# Editing a nanobody against ribonuclease VapC

The target is ribonuclease VapC from a Trueperaceae bacterium, and the sequence used here may be just one domain of it.

Target sequence: MNAVVDTNVLIDYLQGRDEAARELERYRVVEVSAVSAAELWAGATTEKRENVVESLLATCVVVPVDDVVAREAGWLRRTRRVRLPDAIVWATARVRGYLLVTRDEGFPADAPEVRHPYRLEP

The site is mostly helical and draws on two stretches of the target, Y13 to V30 and E47 to C60. It mixes hydrophobic side chains with charged and polar ones. The binder is a nanobody (VHH) of 113 residues, with three variable loops, CDR1 to CDR3, on a conserved framework.

Starting nanobody: QVQLQESGGGLVQAGGSLRLSCAASGNISILYTMGWYRQAPGKEREFVAAITKHGRTGYADSVKGRFTISRDNAKNTVYLQMNSLKPEDTAVYYCASIPGIYWGQGTQVTVSS

Predicted structure:
Amino acid sequence: MNAVVDTNVLIDYLQGRDEAARELERYRVVEVSAVSAAELWAGATTEKRENVVESLLATCVVVPVDDVVAREAGWLRRTRRVRLPDAIVWATARVRGYLLVTRDEGFPADAPEVRHPYRLEP
Amino acid sequence: QVQLQESGGGLVQAGGSLRLSCAASGNISILYTMGWYRQAPGKEREFVAAITKHGRTGYADSVKGRFTISRDNAKNTVYLQMNSLKPEDTAVYYCASIPGIYWGQGTQVTVSS
């Protein structure tokens, strides 16, 4: 099976958390919204960090925000009152027919495609 | 714990080929995406190639089309086939878990012009 994986789980993976590695292993292909990829690159402030982001994204499918995704994201933002970056990532999963894998509890409880794979406690 | 052991490095003329192997042992259940990094003298380690447990591959732009990564999950071994080698490929090549948590000791590849 495939999934769209949100930025927070990808960051956990880059930080070496076993929980994130086990989660990504579940999926034959990990898909990443272009928004999430942009967030990872924005945090890569050194050549060393760029290599780390490159190593993860090299095996993922980066999904663009095309007209189909954008239309769905606009509808989700309007009707489900989520922030635009979240609406785009969510729309990507809905358009692809995949799970959205995220730690963010801010998604509506009645969204069956949203998977919360683990919790990180302080 | 986990041990990664590279082999297959050596000296080769430009345009030649080499095949690297990386055998994993120990607590291998924690190894998911595996790959290769390299480090040339005076430079930082750089990503070369990665392969997931499901066989999906990715490459750095500098090696795309020339290098092929593969794995045999039954043997816990990852391979890097390096074709059309250039002097710029001269480096110590490291097998590693992605994103670079567990590392091998490295194998030297030298490409003469």

Numbering runs sequentially along each chain and follows no antibody scheme. All structures and binding outcomes described here are computed predictions, not measurements. Each variant is made from, and compared with, the best design so far, called the working design.

## 1. Y59K and P99V

The variant combining Y59K in CDR2 with P99V in CDR3 ranks worse than the start. Binder Y59 only grazes target A58, and the lysine finds no stable partner. P99 lies against target Y13 and L14, whereas valine keeps Y13 but trades L14 for G16. Elsewhere, binder Y32 shifts from target A21 and R22 toward Y13 and L24, and binder H54 loses target R28. Either edit could be responsible, and neither is kept.

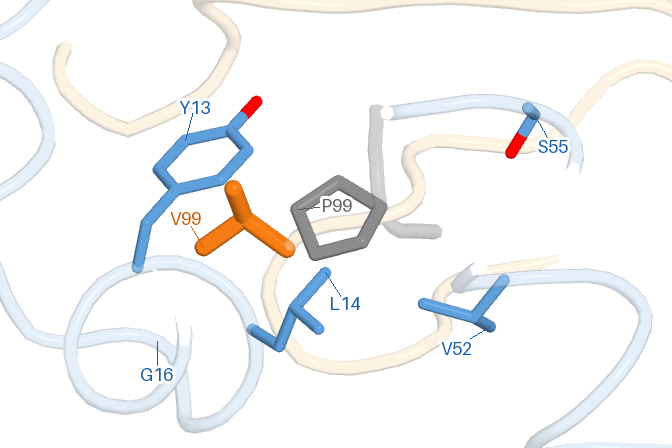
P99V, with the old side chain in gray, the new one in orange and target Y13, L14, G16, V52 and S55 in blue. In every panel, a dashed line is a polar contact in that particular model; the text counts only contacts that most of the models share.

## 2. Y32W and R56N

With Y32W in CDR1 and R56N in CDR2, the nanobody outperforms the start in silico. Y32 rests on target A21, R22 and E25. Tryptophan keeps E25 and reaches target Y13, L24, V30 and L56, a hydrophobic group that plausibly suits its broad indole ring. R56N gives up a hydrogen bond to the backbone of target T59, leaving only light contact.

New hydrogen bonds also join the backbone of binder T33 to target Y13, and binder H54 to the backbone of target Y27. The tryptophan is an appealing explanation, but the edits are not tested separately. Both enter the working design.

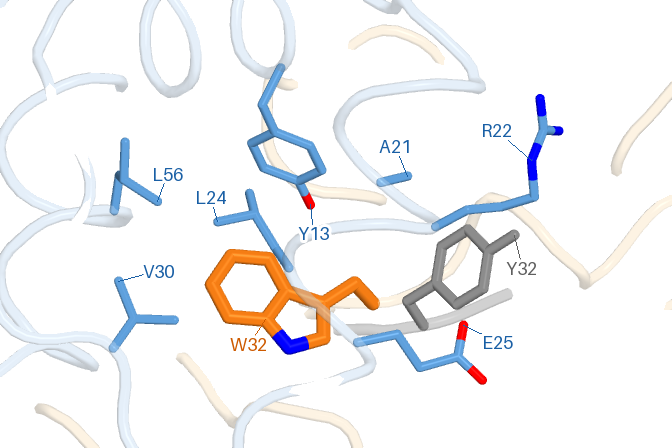
Y32W among target Y13, A21, R22, L24, E25, V30 and L56.

## 3. I98P and P99R

Making I98P and P99R together in CDR3 leaves the ranking about unchanged. I98 touches target S55 and forms a backbone hydrogen bond to target Y13. Proline, which has no backbone NH, simply rests against Y13. At position 99, arginine keeps the contact with target L14 and loses Y13. The lost contacts appear dispensable here, unless the edits offset each other. Neither is carried forward.

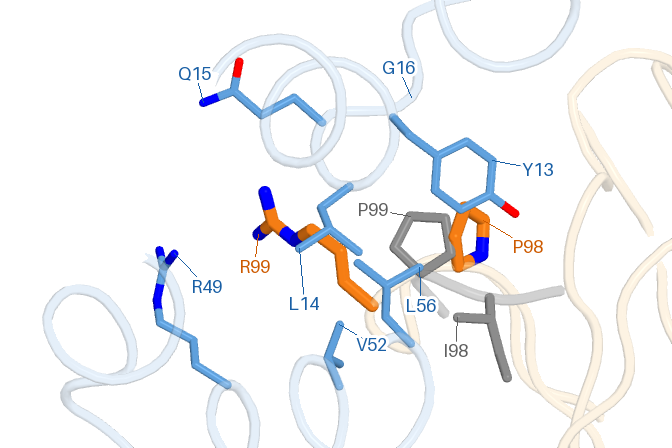
I98P and P99R, with target residues including Y13, L14, V52 and L56.

## 4. I98V

On its own, I98V is superior by the score. Valine is one carbon shorter than isoleucine and retains its branch near the backbone. It loses both the backbone hydrogen bond to target Y13 and the packing against target S55, and now only brushes Y13. These contacts do not explain the gain, though a smaller side chain may let the loop settle more easily. V98 joins W32 and N56 in the working design.

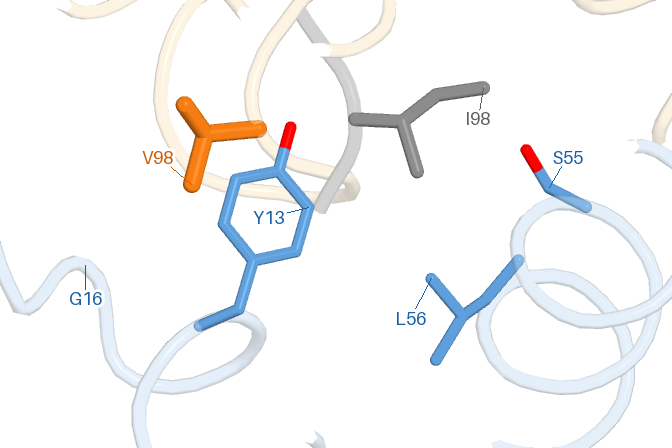
I98V beside target Y13, G16, S55 and L56.

## 5. N56Q and G58N

The CDR2 pair N56Q and G58N ranks far worse. In the working design, N56 now hydrogen-bonds to the backbone of target R28, and G58 lightly touches target A58 and T59. The variant cannot be placed reliably on the target, so its contacts are unknown. Glutamine may be too long for the hydrogen bond, or asparagine may not fit where glycine does. Both edits are dropped.

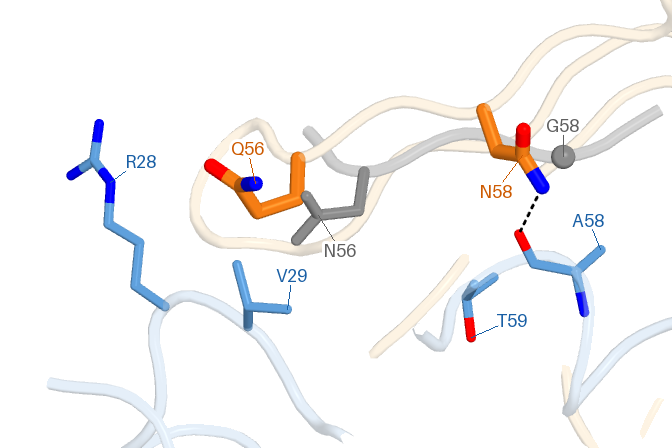
N56Q and G58N, shown with target R28, V29, A58 and T59.

## 6. V98F

V98F underperforms in silico by a wide margin. Where valine just reaches target Y13, phenylalanine forms a backbone hydrogen bond to it and packs against target Y13, V52 and S55. In the framework, binder F47 loses its backbone hydrogen bond to target N51, while binder Y37 gains a bond to that residue's backbone. The large ring may shift how the nanobody sits, so that extra local contact comes at a cost overall. V98 stays.

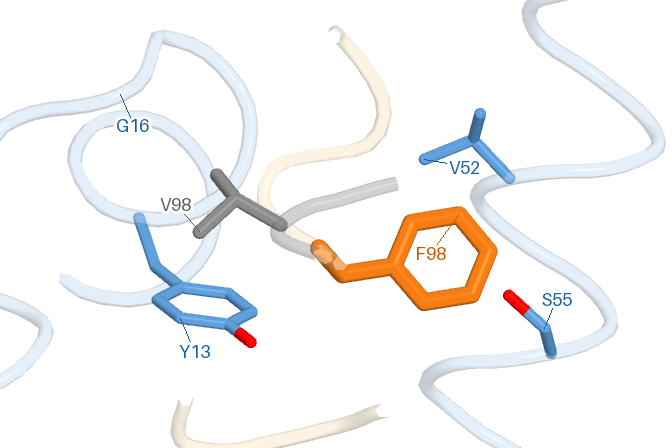
V98F next to target Y13, G16, V52 and S55.

## 7. S29E and Y59N

A variant carrying S29E in CDR1 and Y59N in CDR2 is about level by the score. Serine and glutamate at position 29 both only skim target E25, and Y59N removes a faint contact with target A58. Both positions are peripheral in this working design, which probably explains the tolerance. The edits are not retained.

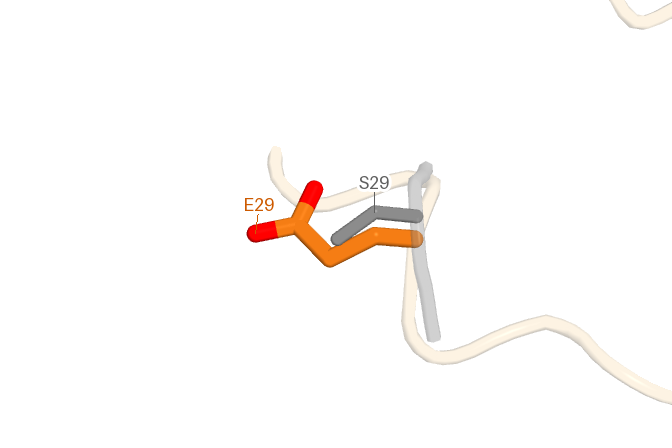
S29E, with no target residue near enough to be drawn.

## 8. P99S

P99S ranks about the same as the working design. Proline contacts target Y13 and L14, and serine keeps only L14. Binder Y37 moves its packing from target N51 to S55, and binder F47 loses its backbone hydrogen bond to N51. At this stage the proline ring seems replaceable by a small, neutral side chain, but with nothing gained, P99 remains.

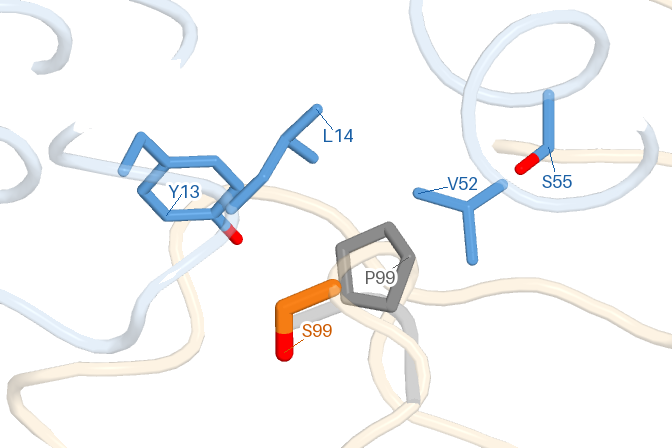
P99S near target Y13, L14, V52 and S55.

## 9. W32G and A50P

Together, W32G in CDR1 and A50P in CDR2 are far inferior by the score. W32 packs against target Y13, L24, E25, V30 and L56, while glycine retains just a trace of contact with E25. Proline at position 50 presses more closely than alanine on target S55 and T59. Binder I30 also loses target D18, and binder Y37 loses target N51 and S55.

Uncovering the hydrophobic patch is a likely cost, but proline could also distort the binder's backbone, so the blame cannot be divided. Both edits are discarded.

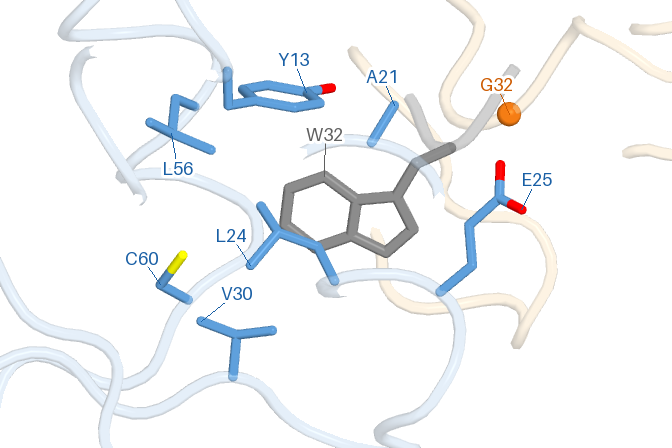
W32G, with target residues including Y13, L24, E25, V30 and L56.

## 10. H54Y

The CDR2 edit H54Y ranks worse. Histidine lies against target Y27 and R28 and hydrogen-bonds to the backbone of Y27. Tyrosine keeps only the R28 contact, and binder F47 loses its backbone bond to target N51. Histidine's compact ring probably puts a nitrogen within reach of the target backbone, a geometry that tyrosine's more distant hydroxyl cannot copy. The working design keeps H54.

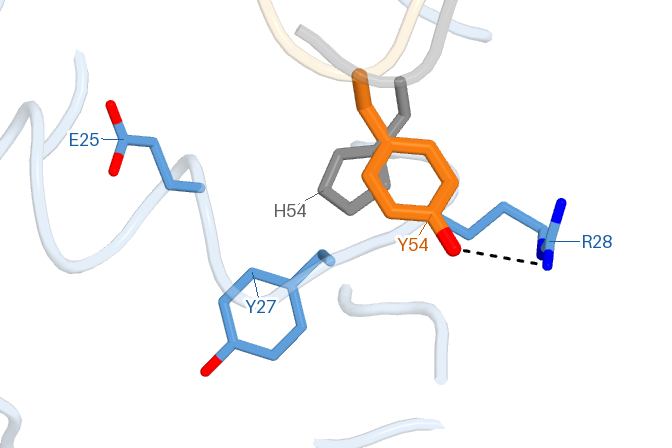
H54Y alongside target E25, Y27 and R28.

## 11. S29R and G58W

With S29R and G58W, the variant underperforms heavily in silico. Beforehand, S29 makes only glancing contact with target E25, as G58 does with target A58 and T59. Afterward there is no trustworthy model of the complex from which to read contacts. Both variants that replace binder G58 end this way, suggesting that the position lacks room for a side chain or needs glycine's flexibility. Each includes a second edit, however, so this remains an inference. Neither edit is adopted.

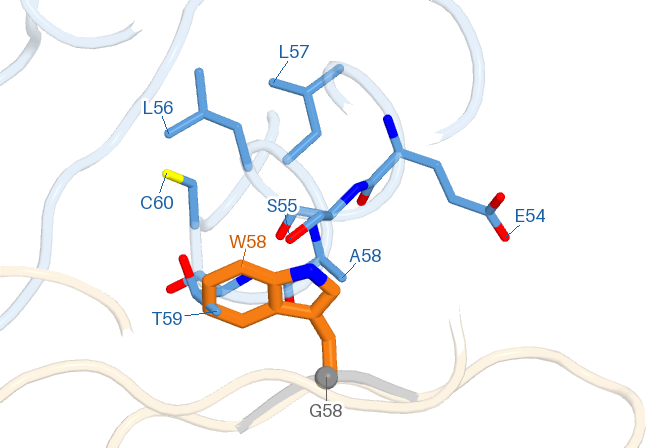
G58W, with the variant laid onto the earlier design's pose beside target E54 through C60.

## 12. I30L and I101L

The combination of I30L in CDR1 and I101L in CDR3 ranks better. I30 rests on target D18. Leucine keeps that contact, adds target G16 and forms a backbone hydrogen bond to target Y13. Position 101 stays at the fringe of target L14, Q15 and G16.

Binder N27 and S29 now both hydrogen-bond to target D18, and binder V98 gains contact with target L14. Moving the side-chain branch away from the backbone may let CDR1 turn its donors toward the D18 carboxylate, although a contribution from I101L cannot be excluded. Both edits enter the working design.

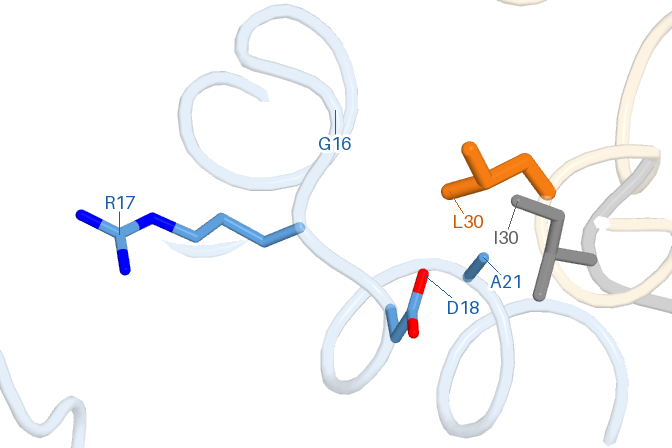
I30L beside target G16, R17, D18 and A21.

## 13. P99D

By the score, P99D is far inferior. In the updated working design, proline sits against target L14, V52 and S55, whereas aspartate contacts target Y13 and L14. Binder V98 picks up target S55 and L56. In CDR1, N27 and S29 lose their hydrogen bonds to target D18, and L30 loses its bond to target Y13.

A carboxylate is probably costly to shield from water on this hydrophobic surface. Serine and arginine, tolerated in earlier backgrounds, may escape that cost because one is neutral and the other can carry its charge out to solvent. P99 is retained.

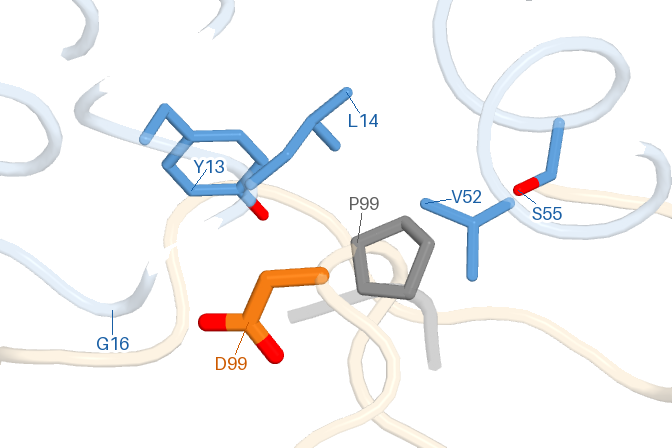
P99D among target Y13, L14, G16, V52 and S55.

## 14. V98L and L101Y

Pairing V98L with L101Y gives a variant that ranks far worse. Valine contacts target Y13 and L14, while leucine keeps Y13 and exchanges L14 for S55 and L56. Tyrosine at position 101 makes no lasting contact, and the same CDR1 hydrogen bonds disappear as in variant 13. The result fits a preference for a compact residue at position 98, though L101Y may share the blame. The working design is unchanged.

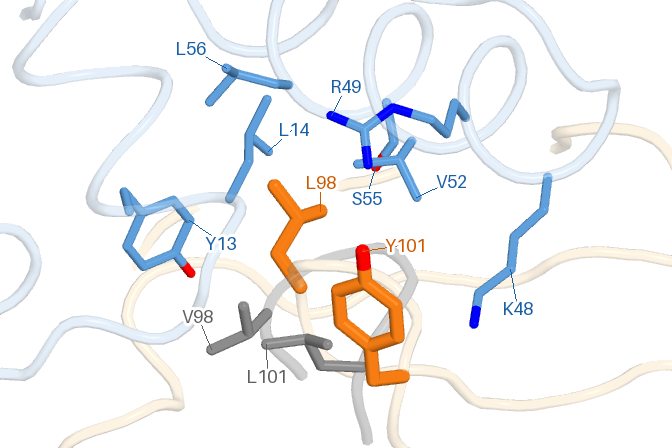
V98L and L101Y, with target residues including Y13, L14, V52, S55 and L56.

## 15. L30R and L101Q

The variant with L30R and L101Q strongly underperforms in silico. Arginine forms a salt bridge with target D18 but lacks leucine's contact with target G16 and its backbone bond to target Y13. Glutamine loses the light contacts of L101. Binder N27 and S29 no longer bond to D18, and binder W32 loses target L56. The salt bridge apparently cannot make up for these losses, whichever edit causes them. Both edits are set aside.

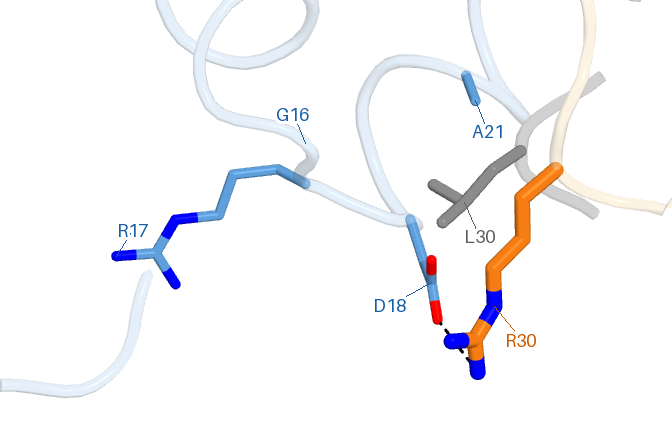
L30R near target G16, R17, D18 and A21.

## 16. A50T

A50T alone ranks far worse. Alanine scarcely meets target S55 and T59, and threonine packs against T59. Over in CDR1, binder L30 loses its backbone bond to target Y13 and its contact with target G16. The bulkier, branched side chain may act as a wedge that disturbs the fit elsewhere. A50 stays.

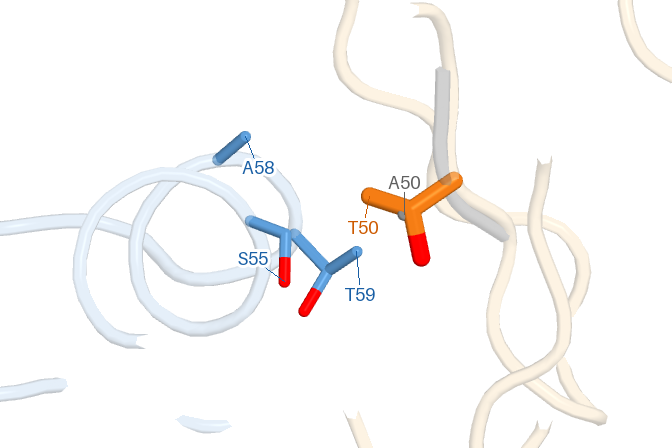
A50T next to target S55, A58 and T59.

## The final design

The best design overall is variant 12, which carries I30L, Y32W, R56N, I98V and I101L. It ranks far better than the start, and its interface is predicted with confidence.

Final nanobody: QVQLQESGGGLVQAGGSLRLSCAASGNISLLWTMGWYRQAPGKEREFVAAITKHGNTGYADSVKGRFTISRDNAKNTVYLQMNSLKPEDTAVYYCASVPGLYWGQGTQVTVSS

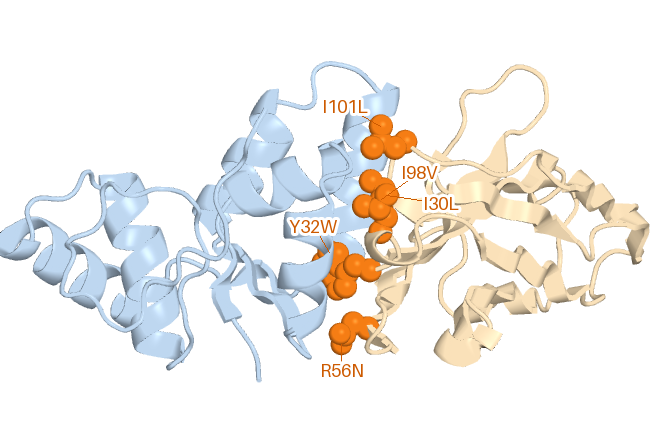
The whole final complex, with the target in pale blue, the binder in pale orange and the side chains that differ from the start as orange spheres.

## What this target wants from a binder

The predictions favor a CDR1 that combines hydrophobic packing with neutral hydrogen-bonding groups. Binder W32 spreads a large aromatic ring over target Y13, L24, V30 and L56. Binder L30 and T33 bond to target Y13, and the small polar side chains of binder N27 and S29 engage target D18.

In CDR2, the favored design uses compact polar residues, H54 and N56, to bond to the target backbone at E25, Y27 and R28, while binder K53 pairs its positive charge with target E25. The framework aromatics Y37 and F47 meet the target helix around N51 and S55, though they and K53 are never edited. In CDR3, compact nonpolar V98 and P99 together cover target Y13, L14, V52 and S55.

The predictions disfavor more bulk than valine at binder position 98, threonine at 50, tyrosine at 54 and aspartate at 99. Paired edits argue less directly against removing W32, replacing G58 or putting arginine at position 30. Several poorly ranked variants gain a local contact while losing hydrogen bonds elsewhere, so the predictions favor side chains that fit their own position and leave the rest of the interface intact.